Q: What is the most distinctive residue at this site?

A: A tryptophan on one of the target's helices, part of an aromatic patch with nearby phenylalanines and a tyrosine. The target is a DUF1877 family protein from Nocardia, possibly just one domain of it.

Q: The binder is a 69-residue minibinder, and these are the sequences.

Target: MGAVMSFSRVSTAELEMAMRHKDIAEEFLAGYEPSADDPSGYLDKAWGGLNYLLEAAGTGVDLFFTPTPLPIGEYNGWTAQEVARTAEILSKTPFSKLAEHYNGVRMVEAQVYPNLWGDTRNDGLGYLREYYTKLVAVFQHAAEHDAGLLQHFG

Starting binder: MFFFFLNFLSEEEKQEILEAAKADPDYVERLTEEILSASGYEPDGSEEYSARYQYTKGQIRRILKAAEK

Here is the predicted structure of the unmutated complex.
């Protein structure tokens, strides 16, 4: 099994409530369903590879950023301001700029999860391209709504 | 879960970790392993351990970067 990362749009009010107390966060998460119209922010196992490329390209975007933890599990909140700033950067970063930094050997040496980058039978670059599209879409959609994002790792 | 530990560090605790990391180039890796072990994850070659190691180490590095500012 492994670990995956996802982002889901949340209003600023919802995020503030979820951050206050464990029981409030539990109730919110138990009833929370993202709108079917929202783009999928599910990154599968791509988060490590995407973060590696975003760092190598000098973007300043950091998926390991932990601005506001929720008092439940491995959930973190991204404020509307943080979402808007990140969405602006992503809008200026086509995947082709990230792809310039893809190097399967170097990514294995840097211990980038998952350990698939050194095997040329894997289309690691195409995998990252697919999920980068989803990352950009979820951040842009949340920014358009002046909303935050709920980040889950697990 | 142990990941709550990193999320609730005081500013003083963050500075202590920063000074320790400056004094010892292996400190971040050791802290990562200690945090994972306290959460019940041991270095066993599993995919899950590899994922949690990278994520935890990344969080530590972000904390240290913020503490320098």
């Amino acid at each position: 099994m492994g670990a995956v990362m996802s982002f889901s749009r949340v209003s600023t009010a919802e995020l503030e409530m979820a951050m206050r107390h464990k029981d409030i966060a539990e109730e919110f998460l138990a009833g929370y369903e993202p709108s079917a119209d929202d783009p999928s922010g599910y990154l599968d196992k791509a988060w490590g590879g995407l973060n590696y490329l975003l760092e190598a390209a000098g973007t300043g975007v950091d998926l390991f950023f932990t601005p506001t933890p929720l008092p439940i599990g491995e959930y973190n909140g991204w404020t509307a301001q943080e979402v808007a700033r990140t969405a602006e950067i992503l809008s200026k970063t086509p995947f082709s700029k990230l792809a310039e930094h893809y190097n399967g050997v170097r990514m294995v040496e840097a211990q980038v999860y998952p350990n698939l980058w050194g095997d040329t039978r894997n289309d690691g670059l195409g995998y990252l391209r697919e999920y980068y599209t989803k990352l950009v879409a979820v951040f842009q959609h949340a920014a358009e709504h002046d909303a935050g994002l709920l980040q889950h790792f697990g | 879960m142990f990941f709550f530990f990193l999320n609730f560090l005081s500013e003083e605790e963050k500075q202590e970790i920063l000074e320790a990391a400056k004094a010892d180039p292996d400190y971040v890796e050791r802290l990562t392993e200690e945090i994972l072990s306290a959460s019940g994850y041991e270095p066993d070659g599993s995919e899950e351990y590899s994922a949690r190691y990278q994520y935890t180490k990344g969080q530590i590095r972000r904390i240290l970067k913020a503490a320098e500012k």

How are the variants judged?

A: Each is compared with the current lead, the best design so far. All structures are computed, and every binding outcome is a prediction from the modeled interface, not a measurement.

Q: What does E47I do to the starting design?

A: Predicted binding is reduced. Glu47, on the binder's third helix, forms a salt bridge with target Lys45 and a hydrogen bond with target Tyr113. Isoleucine can make neither, which may explain the loss, though the variant's pose is too uncertain to tell.

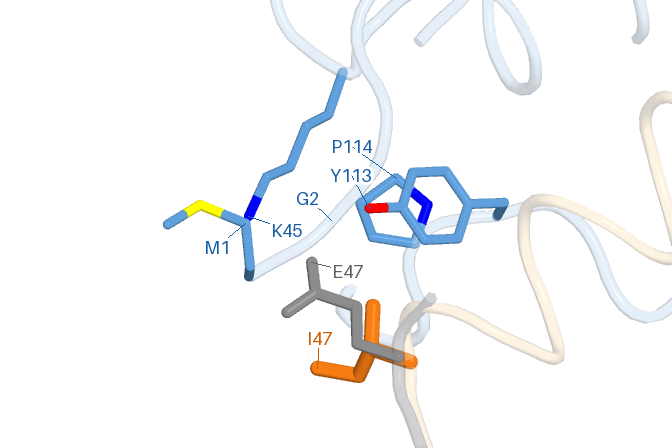
E47I, laid onto the earlier design's pose near target Gly2, Lys45 and Tyr113, with the old side chain gray, the new one orange and target residues blue. The close-ups each come from a single predicted structure, whose polar contacts are dashed; the text goes by what most predictions agree on, which may be fewer bonds.

Q: What about S50E with Y55F?

A: Predicted affinity is higher, and this becomes the current lead. On the binder's third helix, Glu50 only grazes target Tyr113, as serine does. Phe55 gives up tyrosine's hydrogen bond to target Asn76 but still rests against target Met5, Trp47, Phe64 and Phe153, nonpolar surroundings that plausibly suit a plain ring. This variant alone cannot divide the credit.

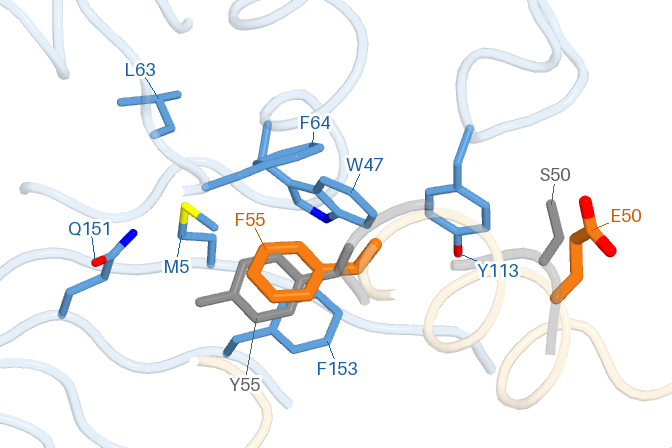
Y55F and S50E, with target Met5, Trp47, Phe64, Tyr113 and Phe153.

Q: How do R52E and G58A fare together?

A: Predicted binding is sharply reduced. In the lead's third helix, Arg52 lies against target Phe153 and Gly58 just brushes target Phe64. A glutamate might be repelled by nearby target Glu74, and alanine might crowd the interface, but without a reliable pose both ideas are tentative.

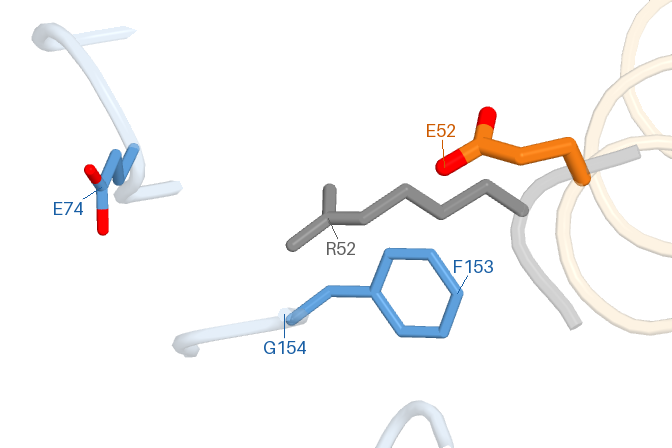
R52E, with target Glu74, Phe153 and Gly154.

Q: And A51S?

A: Predicted binding is greatly improved, making this the current lead. Binder Ala51 touches target Ala3 and Tyr113. Serine keeps that fit, also meets target Gly2 and Trp47, and hydrogen-bonds to the backbone of Ala3. A small polar group pairing with backbone is the likely benefit. Elsewhere, binder Asn7 gains a hydrogen bond to target Thr66, while binder Glu47 loses its salt bridge to target Lys45.

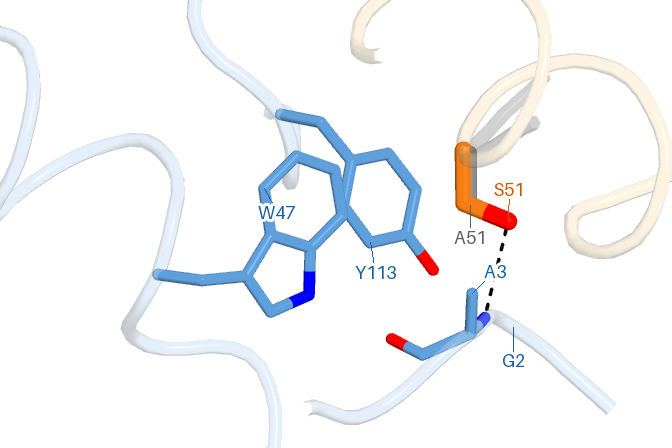
A51S, with target Gly2, Ala3, Trp47 and Tyr113.

Q: With S50E, Y55F and A51S carried forward, what do N7R and E48Y do?

A: They give a much lower predicted affinity. Asn7, in the binder's N-terminal loop, hydrogen-bonds to both the backbone and side chain of target Thr66, whereas the longer arginine bonds to target Asn76 instead. On the third helix, Glu48 hardly reaches the target, while Tyr48 presses against target Gly2, Ala3 and Gly154. Either replacement could be responsible.

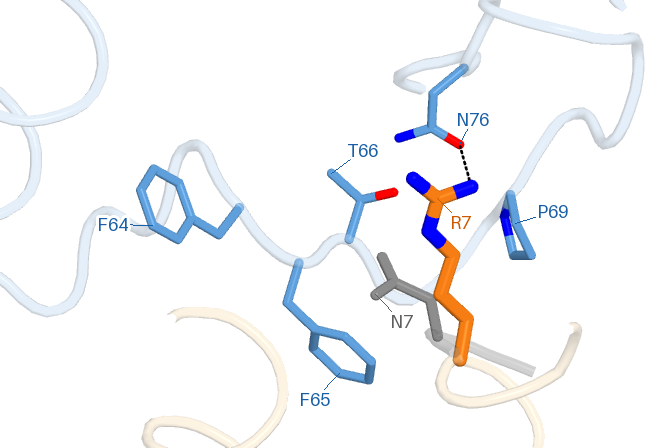
N7R, with target Phe65, Thr66, Pro69 and Asn76.

Q: What happens with F4Y?

A: Predicted binding is reduced. Phe4, in the binder's loop, nestles against target Asn76, Gln151 and Phe153, but tyrosine only skims target Pro71 and Gly73. The added hydroxyl seems a poor fit for the original spot.

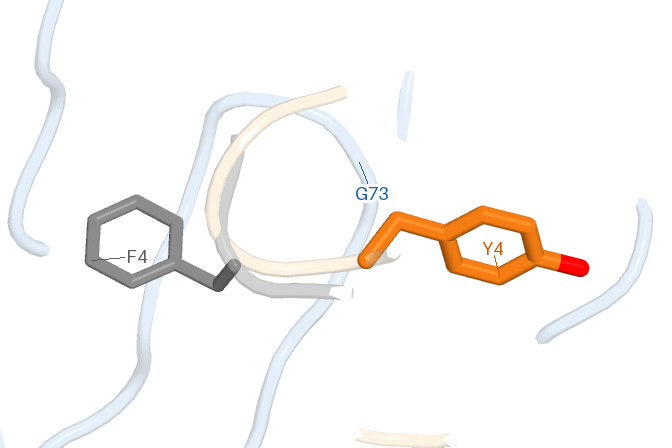
F4Y near target Gly73, with the old binder laid onto the new pose.

Q: How does N7R do alongside R62Y?

A: Predicted affinity is lower. Binder Arg7 exchanges the bonds to target Thr66 for bonds to target Asn76 and the backbone of Leu70 and Tyr75. On the binder's third helix, Tyr62 still touches target Asp62 and Phe65 but lacks arginine's salt bridges to target Glu55 and Asp62. Both losses could contribute.

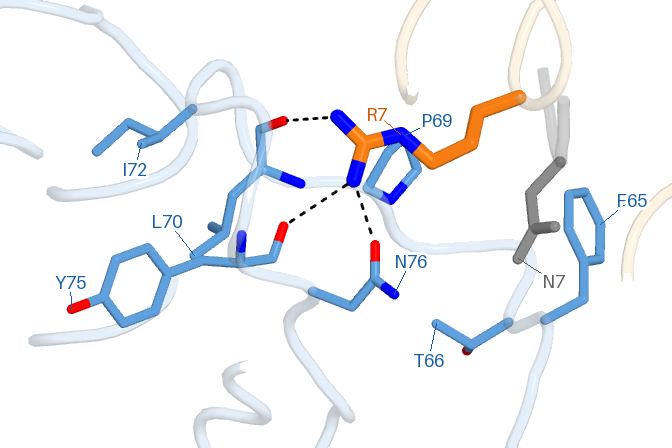
N7R, with target Thr66, Leu70, Tyr75 and Asn76.

Q: What does R52M do?

A: It reduces predicted binding. In the current lead, binder Arg52 hydrogen-bonds to the backbone of target Met1 and lies against target Ala3. Methionine has no side-chain donor and makes only glancing contact with target Phe153, so the link to the target's N-terminus probably matters.

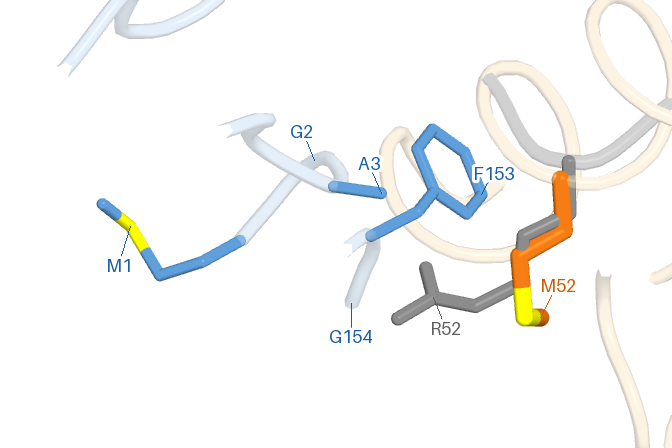
R52M, with target Met1, Ala3 and Phe153.

Q: And F4G with E50D?

A: The pair lowers predicted affinity. Glycine removes the binder ring that sits against target Asn76, Gln151 and Phe153, leaving no lasting contact there. Binder Asp50, shorter than glutamate, scarcely reaches target Tyr113, on which Glu50 now rests. Both give up packing, and their effects cannot be separated.

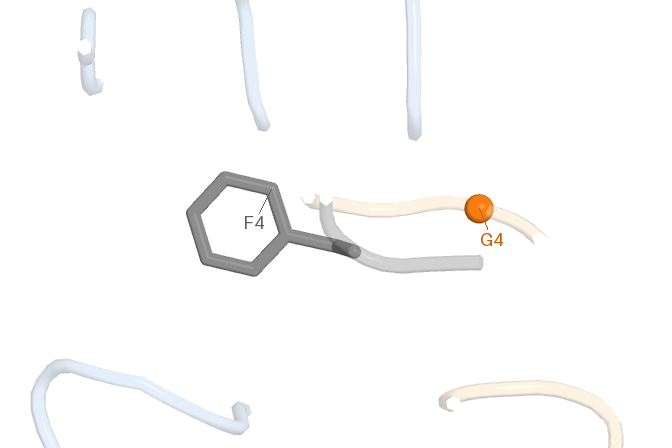
F4G, with the old binder laid onto the new pose and no target residue close enough to draw.

Q: What comes of combining N7R and Q59A?

A: Predicted binding is strongly reduced. Gln59, on the binder's third helix, lies against target Phe64 and hydrogen-bonds to its backbone, which alanine's side chain cannot do. Losing this along with binder Asn7's hold on target Thr66 could loosen that whole target loop's attachment, but no dependable pose emerges to confirm it.

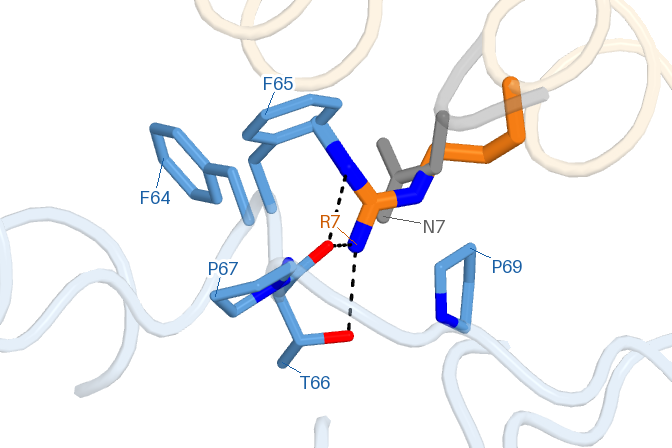
N7R, with target Phe64, Phe65, Thr66 and Pro69.

Q: What if Q59A is paired with E48Y?

A: Predicted affinity is far lower. Binder Ala59 loses the hydrogen bond and retains only faint contact with target Phe64. Binder Tyr48 spreads over target Met1, Gly2, Ala3 and Gly154, while binder Arg52 loses its packing with Ala3. The ring may disturb the fit at the target's N-terminus, though its own share is unknown.

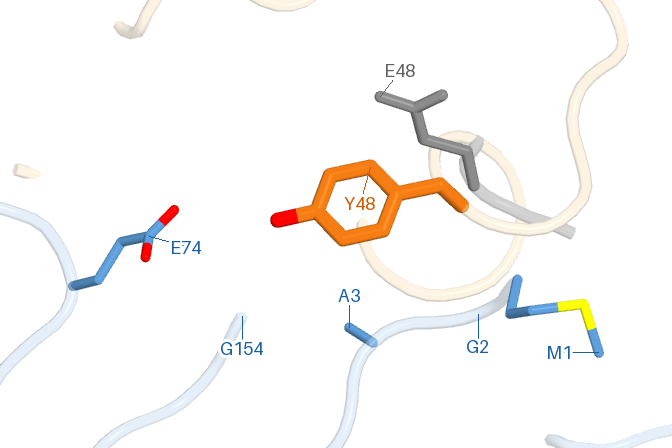
E48Y, with target Met1, Gly2, Ala3 and Gly154.

Q: How does K65R fare?

A: Predicted binding is reduced. Late in the binder's third helix, lysine and arginine both form a salt bridge with target Glu55. Binder Asn7 loses a hydrogen bond to target Thr66, but the local contacts do not explain the result.

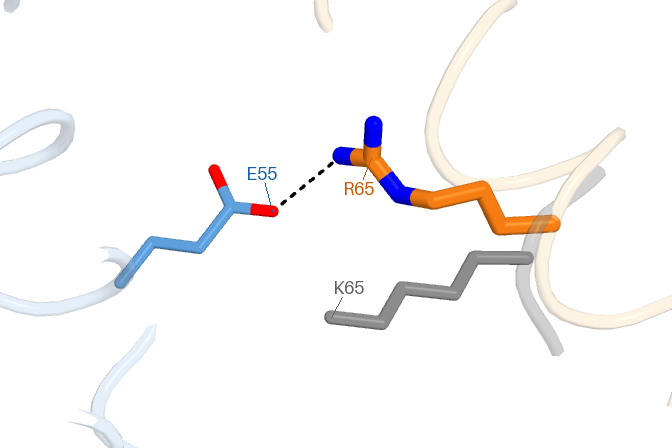
K65R, with target Glu55.

Q: And F3L?

A: Lower predicted affinity results. Both side chains in this binder loop position contact target Phe153, though a flat ring may suit that partner better than branched leucine. Neighboring binder Phe2 also slips off target Pro71.

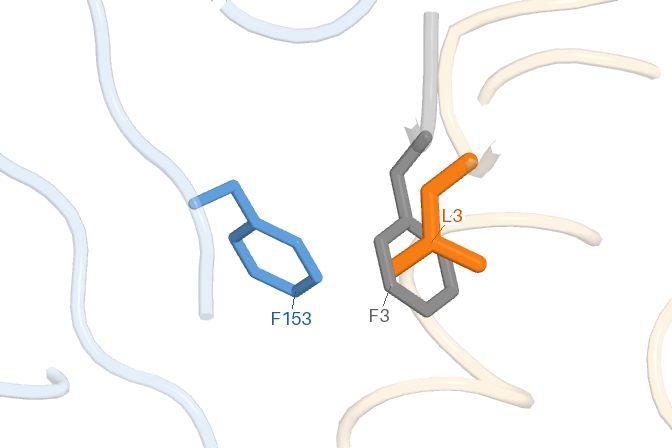
F3L, with target Phe153.

Q: What is the effect of G58N?

A: Predicted affinity is much lower. Binder Asn58 presses on target Phe64, which glycine only brushes, and binder Ile63 loses contact with target Phe65. The helix may need glycine's lack of a side chain to sit close, which would also fit the variant containing G58A.

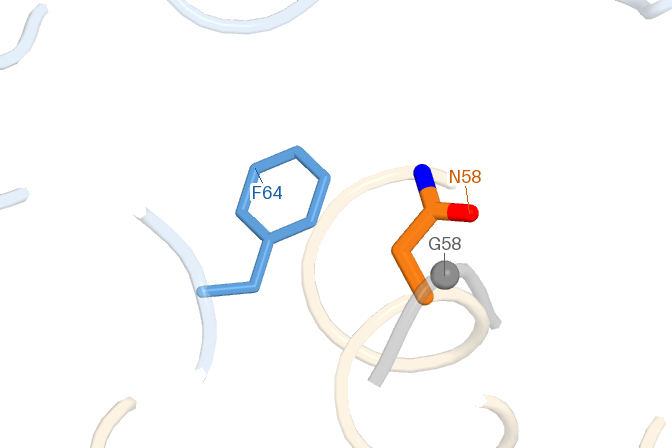
G58N, with target Phe64.

Q: What about E48Y together with K65R?

A: Predicted binding is heavily reduced. Binder Arg65 keeps the salt bridge to target Glu55, and binder Tyr48 again covers target Met1, Gly2, Ala3 and Gly154. K65R alone costs less, so the tyrosine probably adds to the loss despite touching more of the target.

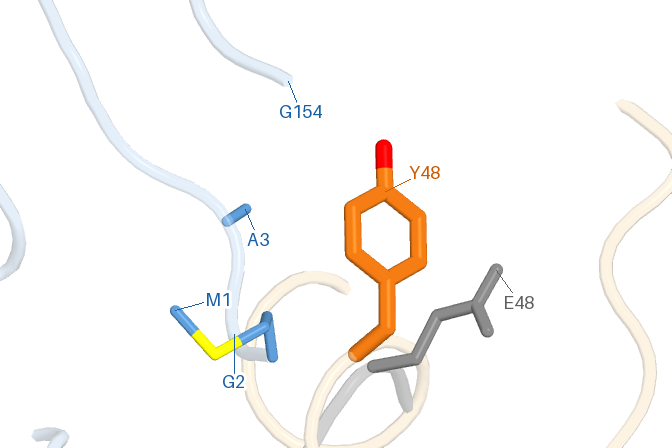
E48Y, with target Met1, Gly2, Ala3 and Gly154.

Q: What does F2W do?

A: It lowers predicted affinity. Phe2, in the binder's loop, fits against target Pro71, Glu74, Tyr75 and Asn76. Tryptophan leaves that niche and just grazes target Gly73, suggesting that its double ring is too large.

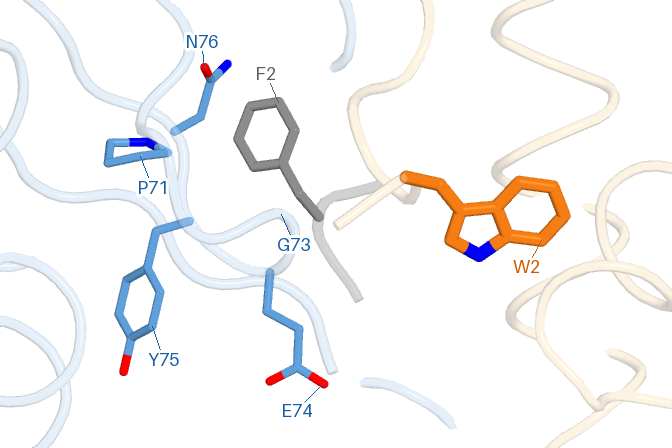
F2W, with target Pro71, Gly73, Glu74, Tyr75 and Asn76.

Q: How do R52M and R62Y behave together?

A: Predicted binding is greatly reduced. Binder Met52 loses arginine's bond to the backbone of target Met1 and holds no stable contact. Binder Tyr62 stays against target Asp62 and Phe65, without the salt bridges to target Glu55 and Asp62. The drop exceeds that of R52M alone, suggesting that this acidic patch favors a positive partner.

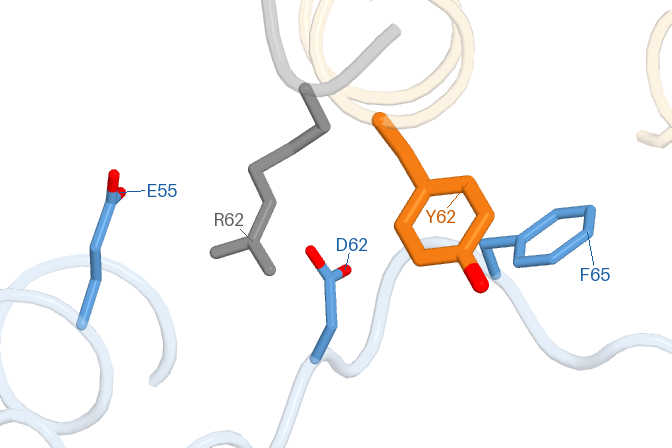
R62Y, with target Glu55, Asp62 and Phe65.

Q: And F55Y?

A: Predicted affinity is lower. Binder Tyr55 keeps phenylalanine's contacts with target Trp47, Phe64 and Phe153 and adds Met5, but the starting design's hydrogen bond to target Asn76 does not return. Binder Phe2, Phe3 and Phe4 each lose some packing. The hydroxyl appears to unsettle that loop, which supports Y55F contributing to the earlier gain.

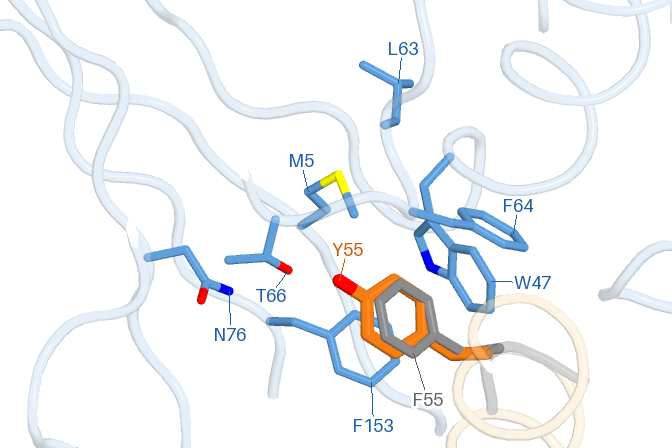
F55Y, with target Met5, Trp47, Phe64, Asn76 and Phe153.

Q: Which design is best overall?

A: The one carrying S50E, A51S and Y55F. Its predicted binding is greatly improved over the start, and its modeled interface is confident.

Final binder: MFFFFLNFLSEEEKQEILEAAKADPDYVERLTEEILSASGYEPDGSEEYESRYQFTKGQIRRILKAAEK

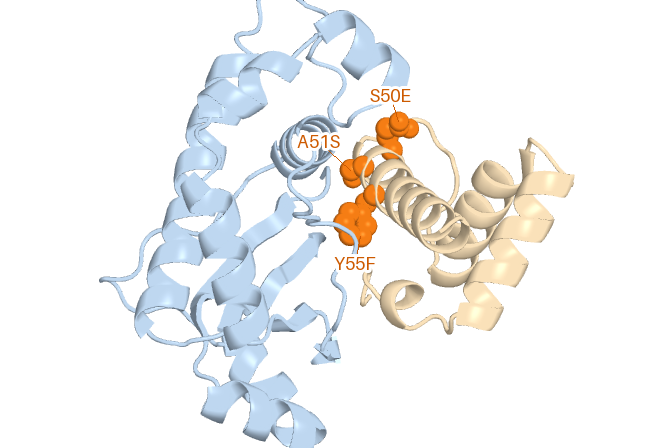
The whole final complex, with the target pale blue, the binder pale orange and the side chains that differ from the start as orange spheres.

Q: What does this target want from a binder?

A: At the center, the predictions favor phenylalanine at binder position 55, against target Trp47, Phe64 and Phe153. They favor a small hydrogen-bonding serine at binder position 51, facing the backbone of target Ala3, and glycine at binder position 58. In the binder's loop, phenylalanines at positions 2, 3 and 4 suit the surface running from target Pro71 to Phe153.

Around that core, they favor binder Glu47 at target Tyr113, binder Arg52 at the target's N-terminus, and binder Lys65 at target Glu55. Binder Asn7 and Gln59 hydrogen-bond to the target's Phe64 to Thr66 loop, binder Arg62 meets the acidic patch, and binder Glu50 rests on target Tyr113. Keeping these also looks favorable, though the evidence comes only from paired replacements.

The predictions argue against adding hydroxyls to the binder's rings at positions 4 and 55, adding bulk at positions 2, 58 and probably 48, and exchanging charged contacts for hydrophobic ones. Extra contact alone does not ensure higher predicted affinity on this surface.